# An antibody Fv against the SP-beta YorD protein

The Fv covers an exposed loop, a largely hydrophobic helix face and a neighboring patch on the YorD domain-containing protein of Bacillus phage SP-beta. All structures and binding outcomes here are computed rather than measured.

Target: MIQVYRYDENLMFIEPMLISQKDEEGNYVIPSDCTTIPLPDSPSLFKAKFDAKKQKWIESATQEEIEAVLSSETIDDSPVSQLKQQNALLLMQLAEAQKQLQEQAETTSNLLLSLAEKGVL

Starting Fv: VH: QVQLVQSGAEVKKPGASVKVSCKASGYTPPNLVIHWVRQAPGQGLEWMGRIRVSDATIKYAPRLQDRVTMTRDTSTSTVYMELSSLRSEDTAVYYCAREILNQLAYWGQGTTVTVSS VL: DVVMTQSPLSLPVTLGQPASISCKSSQSVDPSDEDNTLNWFQQRPGQSPRRLIYEISNRYSGVPDRFSGSGSGTDFTLKISRVEAEDVGVYYCMQVHGGLFTFGQGTRLEIK

Co-folded model of the target and the binder:
Amino acid sequence: MIQVYRYDENLMFIEPMLISQKDEEGNYVIPSDCTTIPLPDSPSLFKAKFDAKKQKWIESATQEEIEAVLSSETIDDSPVSQLKQQNALLLMQLAEAQKQLQEQAETTSNLLLSLAEKGVL
Amino acid sequence: QVQLVQSGAEVKKPGASVKVSCKASGYTPPNLVIHWVRQAPGQGLEWMGRIRVSDATIKYAPRLQDRVTMTRDTSTSTVYMELSSLRSEDTAVYYCAREILNQLAYWGQGTTVTVSS
Amino acid sequence: DVVMTQSPLSLPVTLGQPASISCKSSQSVDPSDEDNTLNWFQQRPGQSPRRLIYEISNRYSGVPDRFSGSGSGTDFTLKISRVEAEDVGVYYCMQVHGGLFTFGQGTRLEIK
Repeated sequence: MIQVYRYDENLMFIEPMLISQKDEEGNYVIPSDCTTIPLPDSPSLFKAKFDAKKQKWIESATQEEIEAVLSSETIDDSPVSQLKQQNALLLMQLAEAQKQLQEQAETTSNLLLSLAEKGVL
Repeated sequence: QVQLVQSGAEVKKPGASVKVSCKASGYTPPNLVIHWVRQAPGQGLEWMGRIRVSDATIKYAPRLQDRVTMTRDTSTSTVYMELSSLRSEDTAVYYCAREILNQLAYWGQGTTVTVSS
Repeated sequence: DVVMTQSPLSLPVTLGQPASISCKSSQSVDPSDEDNTLNWFQQRPGQSPRRLIYEISNRYSGVPDRFSGSGSGTDFTLKISRVEAEDVGVYYCMQVHGGLFTFGQGTRLEIK
């Protein structure tokens, strides 16, 4: 198997893929929307676009787009910033607890249904 | 906007393993790159490695490469760091950090891992 | 292997006075190479590290202009023109080289 890199109609990176299919001559069959050229290791591209003419991956984000992501939050290391991070952790813990309650409710419902079916029989 | 939320504190015995998670919210795949950095009590920062979520490309710090494993879940924008064969010197706060073009721009809240008998 | 050496490791400073933190790398920084750069971080007591300076001398948005970075080759400096109480913490330099990220030992800034 070989790893290839798929891109969309705008040559924007989508995903890596594993290809195992070979032709009659034993060569791997590479889809037309894929390249064997890997993304660069460093720096990791923020918005990777395949340059088919140069056969390489390039950075397609503008400096303005990158600066917008870097400045989307204020650099505020105050207790308020730490409390925001703790709130995010609590929200994640709440979501997990809600998922577990849903799973418990489904298990209870299935048990009650099974008992009802046997009681009818 | 961009937040990294790590799993909670862990207490482990020597020889065990620990797995710490880091979930990214905000703008995410395909361009998410997460680093792991640890800090022992009263000590400095030690880089452990990084993982690119889009293609699972990993680079480990040479000093830790035999014991550290990084994985990811693209559907939840979550990465995991597992450290095996724990020793007392692995007691530390473990941070995840998001890279943007070789900059560690956003940091998680840290996860305390305590290794004691 | 890159080795980053900071000095001093402990830096007591009077409020309102300047502070200077040195960082020396075993690997020269090449400003034309995106995979070879030097950054600075601040860690206040009880907090995660935060970004301060990228590519030797560029401040992130929200970093006060009393912070400045300079240097070339293997020798780099972080300066605080007038230390304020909120500047207490540990300062780290970090070099990125060949995809490896290496921190200095840290410099603890304190008010005396």

H: and L: mark the heavy and light chains, and unprefixed residues belong to the target. Numbering is sequential along each chain.

Initially, H:N31, H:R50, H:R52, H:N102 and L:D35 hydrogen-bond to the L39–F46 loop. H:I100 and H:L101 cover helix residues I66, V69 and L70, while CDR-H2 rests against F13 and P16. Each round modifies the best design so far, called the reference.

## Around F46 and the helix

Round 1 makes H:N31Y and H:L101M, and ranks lower. In the reference, H:N31 lies against F46 and hydrogen-bonds to its backbone, while H:L101 meets I66. Tyrosine may be too long to preserve that bond, but the variant has no reliable pose to check.

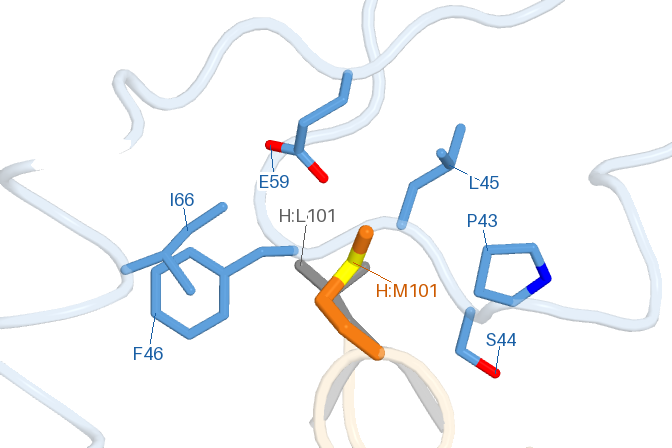
H:L101M near P43–F46 and I66, with the old side chain gray, the new one orange and target residues blue. Only one of the repeated predictions is pictured each time, with dashes for its possible hydrogen bonds; some don't hold up in repeat predictions, and the text doesn't count them.

Round 2, with H:P30M, H:R98T and L:G99Y, is predicted to impair binding. The original residues only graze F13 and I14, F46, and S42, respectively, and the variant's placement is uncertain. Contacts explain little, though replacing proline and glycine could reshape the binder's loops.

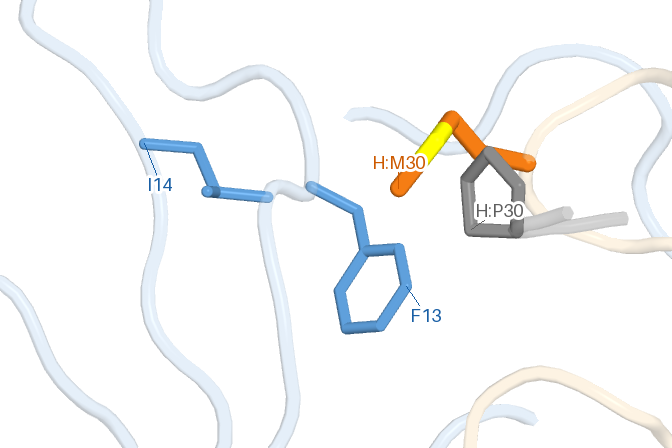
H:P30M beside F13 and I14.

Round 3 pairs H:Y106F with L:G98N and ranks higher, becoming the reference. Tyrosine's hydrogen bond to the V69 backbone gives way to phenylalanine packing against V69 and E73, so the hydroxyl appears dispensable. H:R50 also gains a hydrogen bond to S44. Position L:98 makes no consistent contact either way, but could contribute indirectly.

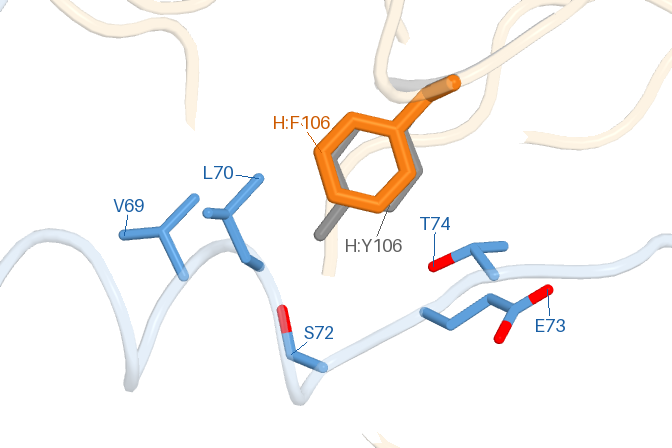
H:Y106F near V69, L70 and E73, with the old binder superposed on the new pose.

## CDR-H3 and the S42 region

Round 4 introduces H:L101H, H:A105F and L:D35H, and predicted affinity is far lower. In the reference, H:L101 nestles among L45, F46 and I66, H:A105 brushes L70, and L:D35 hydrogen-bonds to S42. No dependable pose emerges, though polar histidine is plausibly a poor match for the leucine's greasy surroundings.

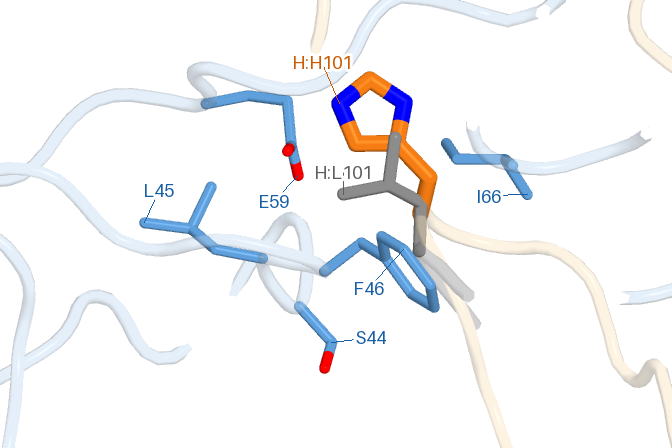
H:L101H with L45, F46 and I66.

Round 5 uses just H:A105F and L:D35H, and also ranks far lower, again without a trustworthy pose. The drop therefore does not require losing H:L101. Adding rings beside L70 and S42 may disturb the fit in this background, but their effects cannot be separated.

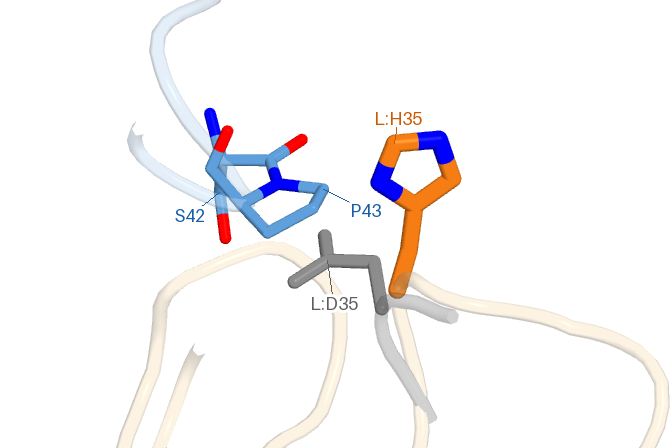
L:D35H near S42 and P43, with the variant superposed on the earlier design's pose.

In round 6, H:I100D with H:Q103V is strongly disfavored by the calculation. The reference isoleucine sits against F46 and L70, while the glutamine only skims L70. The new contacts are unresolved, but burying a carboxylate against such nonpolar side chains would probably be costly.

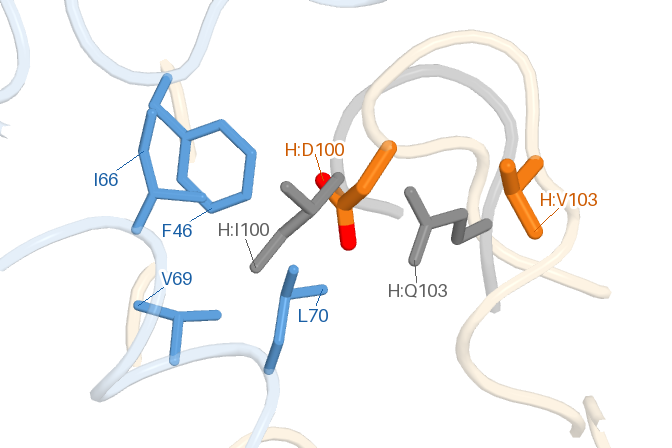
H:I100D and H:Q103V near F46, I66, V69 and L70.

Round 7 combines H:F106N and L:G99V, and is predicted to destabilize the complex. Valine adds packing on D41 and S42, but asparagine gives up V69 and hardly reaches E73, and H:I100 loses F46. The lost hydrophobic contact may outweigh the gain.

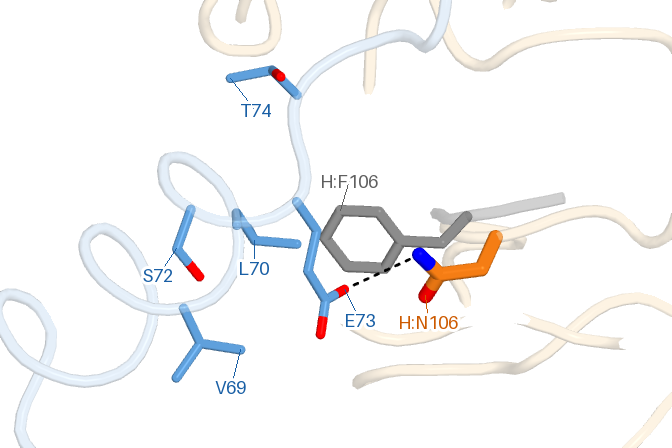
H:F106N alongside V69, L70 and E73.

Round 8 makes H:S54P, H:F106N and L:D35H, and is predicted to improve binding, so all three carry forward. Proline loosens contact with F13, asparagine only grazes E73, and histidine hydrogen-bonds to the S42 backbone. E73 finds new partners, packing against H:V2 and hydrogen-bonding with H:T28. That may offset the lost contacts of H:R50 with S44, H:R52 with L39 and H:I100 with F46. Both H:F106N and L:D35H appear in earlier losing combinations, so one loss does not condemn every mutation in it.

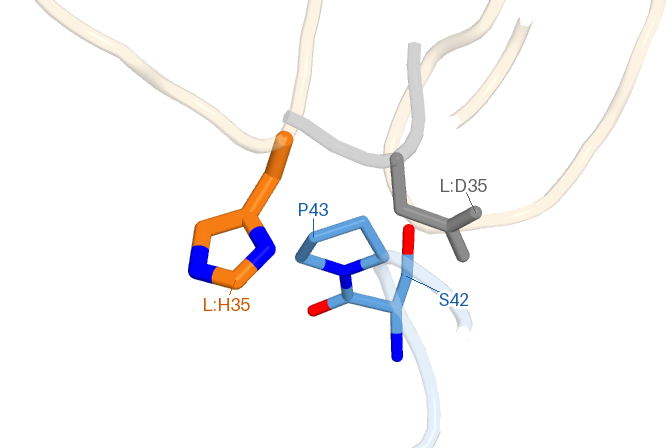
L:D35H beside S42 and P43.

## Along the D41–K47 stretch

Round 9, H:P29Y plus L:E34P, ranks lower. Tyrosine reaches F46 and K47 from a previously noncontacting position, and H:I100 regains F46. However, the new proline scarcely meets P43, where glutamate packs in the reference. Packing of H:N31 on F46 and H:R52 on S44 also disappears, as does the L:G99 backbone hydrogen bond to S42. The added contacts seem a poor trade.

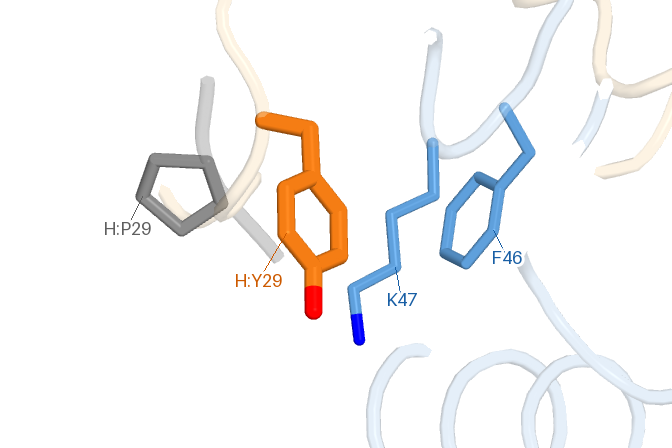
H:P29Y next to F46 and K47.

Round 10 brings H:Q103L and L:G99A, and is predicted to impair binding severely. Leucine settles onto L70, H:P30 gains F13 and H:R52 regains L39. Meanwhile, alanine loses glycine's backbone hydrogen bond to S42, and H:V2 and H:T28 release E73. Glycine may permit a backbone geometry that side chains hinder, consistent with rounds 2 and 7, although none of these variants isolates it.

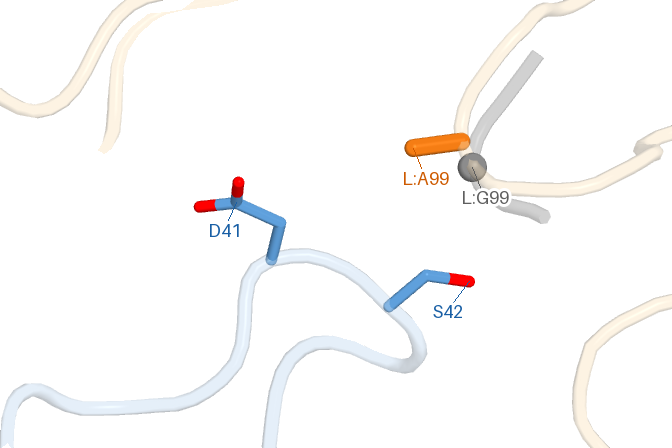
L:G99A near D41 and S42.

## CDR-H2, CDR-L2 and CDR-H3

With H:D55I, H:R98K and L:S61P, round 11 ranks far lower. The reference has H:D55 against F13, H:R98 in a salt bridge with E73, and L:S61 lightly touching S71 and T74. Lysine keeps the charge but may miss arginine's reach and bonding geometry. Without a credible pose, that remains a guess.

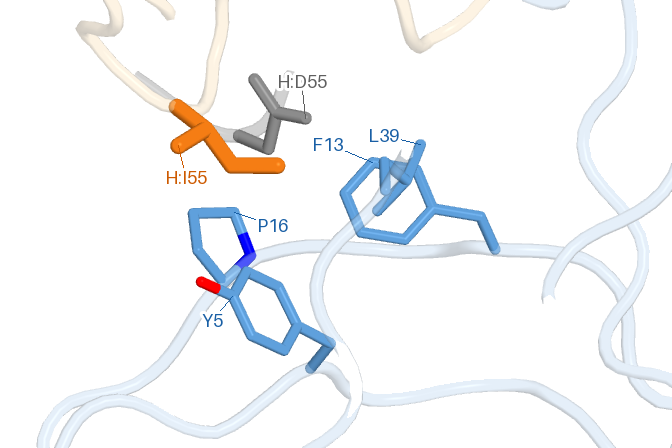
H:D55I among Y5, F13, P16 and L39.

Round 12 applies H:R50H, H:P54M and H:D55S, and is predicted to destabilize the complex greatly. In the reference, H:R50 holds D41 through a salt bridge and a hydrogen bond to its backbone, while the other two positions border F13. The variant cannot be placed reliably, but a shorter, mostly neutral histidine is unlikely to reproduce that hold.

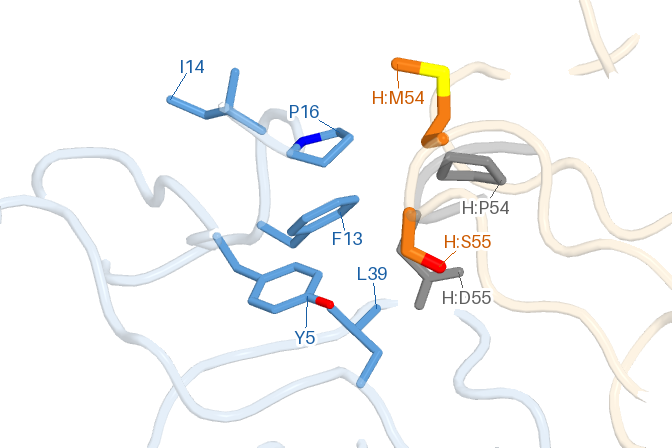
H:D55S and H:P54M near F13, P16 and L39.

For round 13, H:N102F with L:S61H, predicted affinity is much lower. The reference asparagine fits against P43, and the serine sits at the fringe of S71 and T74. Either larger side chain might crowd its site, though the modelled complex is too uncertain to tell.

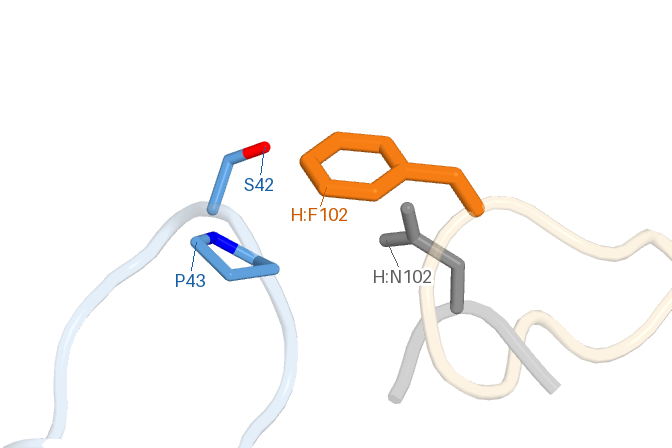
H:N102F beside S42 and P43.

Round 14 joins H:Q103L and H:A105F, is favored by the calculation, and becomes the reference. Both positions go from glancing contact to packing on L70, and phenylalanine also meets E73. The pose shifts: H:I100 regains F46, H:L101 reaches P43 and H:N106 hydrogen-bonds to E73, while the bonds from H:T28 to E73 and L:R51 to L70 disappear. Fuller burial of L70 plausibly helps, but each mutation also occurs in much poorer variants, so the surrounding sequence seems to matter.

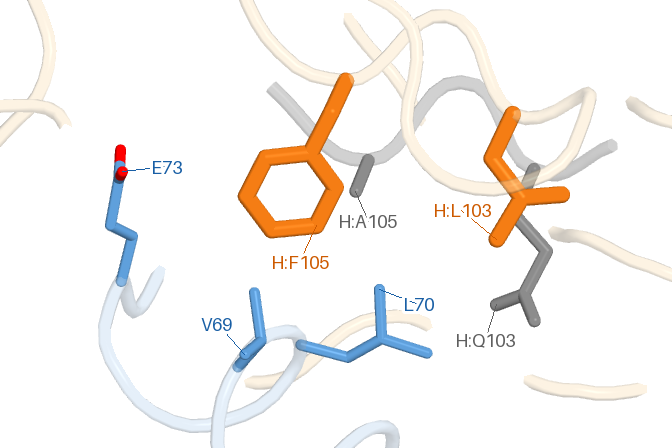
H:A105F and H:Q103L near V69, L70 and E73.

## The whole interface

The round 14 design is the overall best and ranks far higher than the start. Its net mutations are H:S54P, H:Q103L, H:A105F, H:Y106N, L:D35H and L:G98N, and its interface is predicted with moderate confidence.

Final Fv: VH: QVQLVQSGAEVKKPGASVKVSCKASGYTPPNLVIHWVRQAPGQGLEWMGRIRVPDATIKYAPRLQDRVTMTRDTSTSTVYMELSSLRSEDTAVYYCAREILNLLFNWGQGTTVTVSS VL: DVVMTQSPLSLPVTLGQPASISCKSSQSVDPSDEHNTLNWFQQRPGQSPRRLIYEISNRYSGVPDRFSGSGSGTDFTLKISRVEAEDVGVYYCMQVHNGLFTFGQGTRLEIK

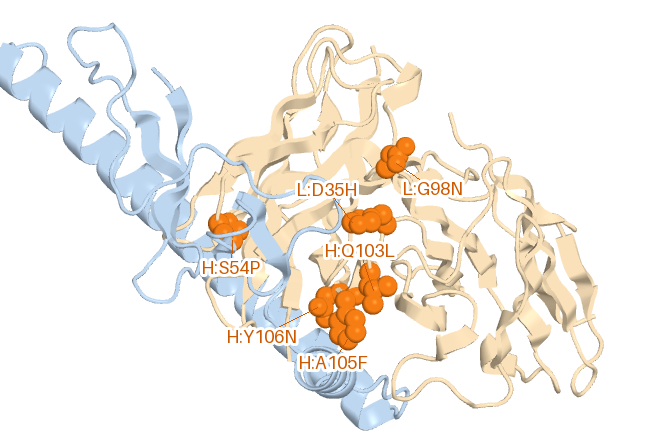
The final complex, with the target pale blue, the binder pale orange and side chains that differ from the start as orange spheres.

The predictions favor a hydrophobic CDR-H3 center: H:I100 and H:L101 around F46 and the helix, with H:L103 and H:F105 covering L70. Around it, they favor positive side chains facing the target's acids, with H:R50 and H:K59 at D41, H:R98 at E73, and L:R44 and L:R50 at D77. The exposed loop suits hydrogen-bonding partners such as H:N31, H:R52, H:N102 and L:H35.

They disfavor combinations that put polar residues at H:100 or H:101, replace H:R50 or H:R98, add aromatic bulk at H:31 or H:102, or give L:G99 a side chain. Since every round changes several residues, each position-specific preference remains an inference.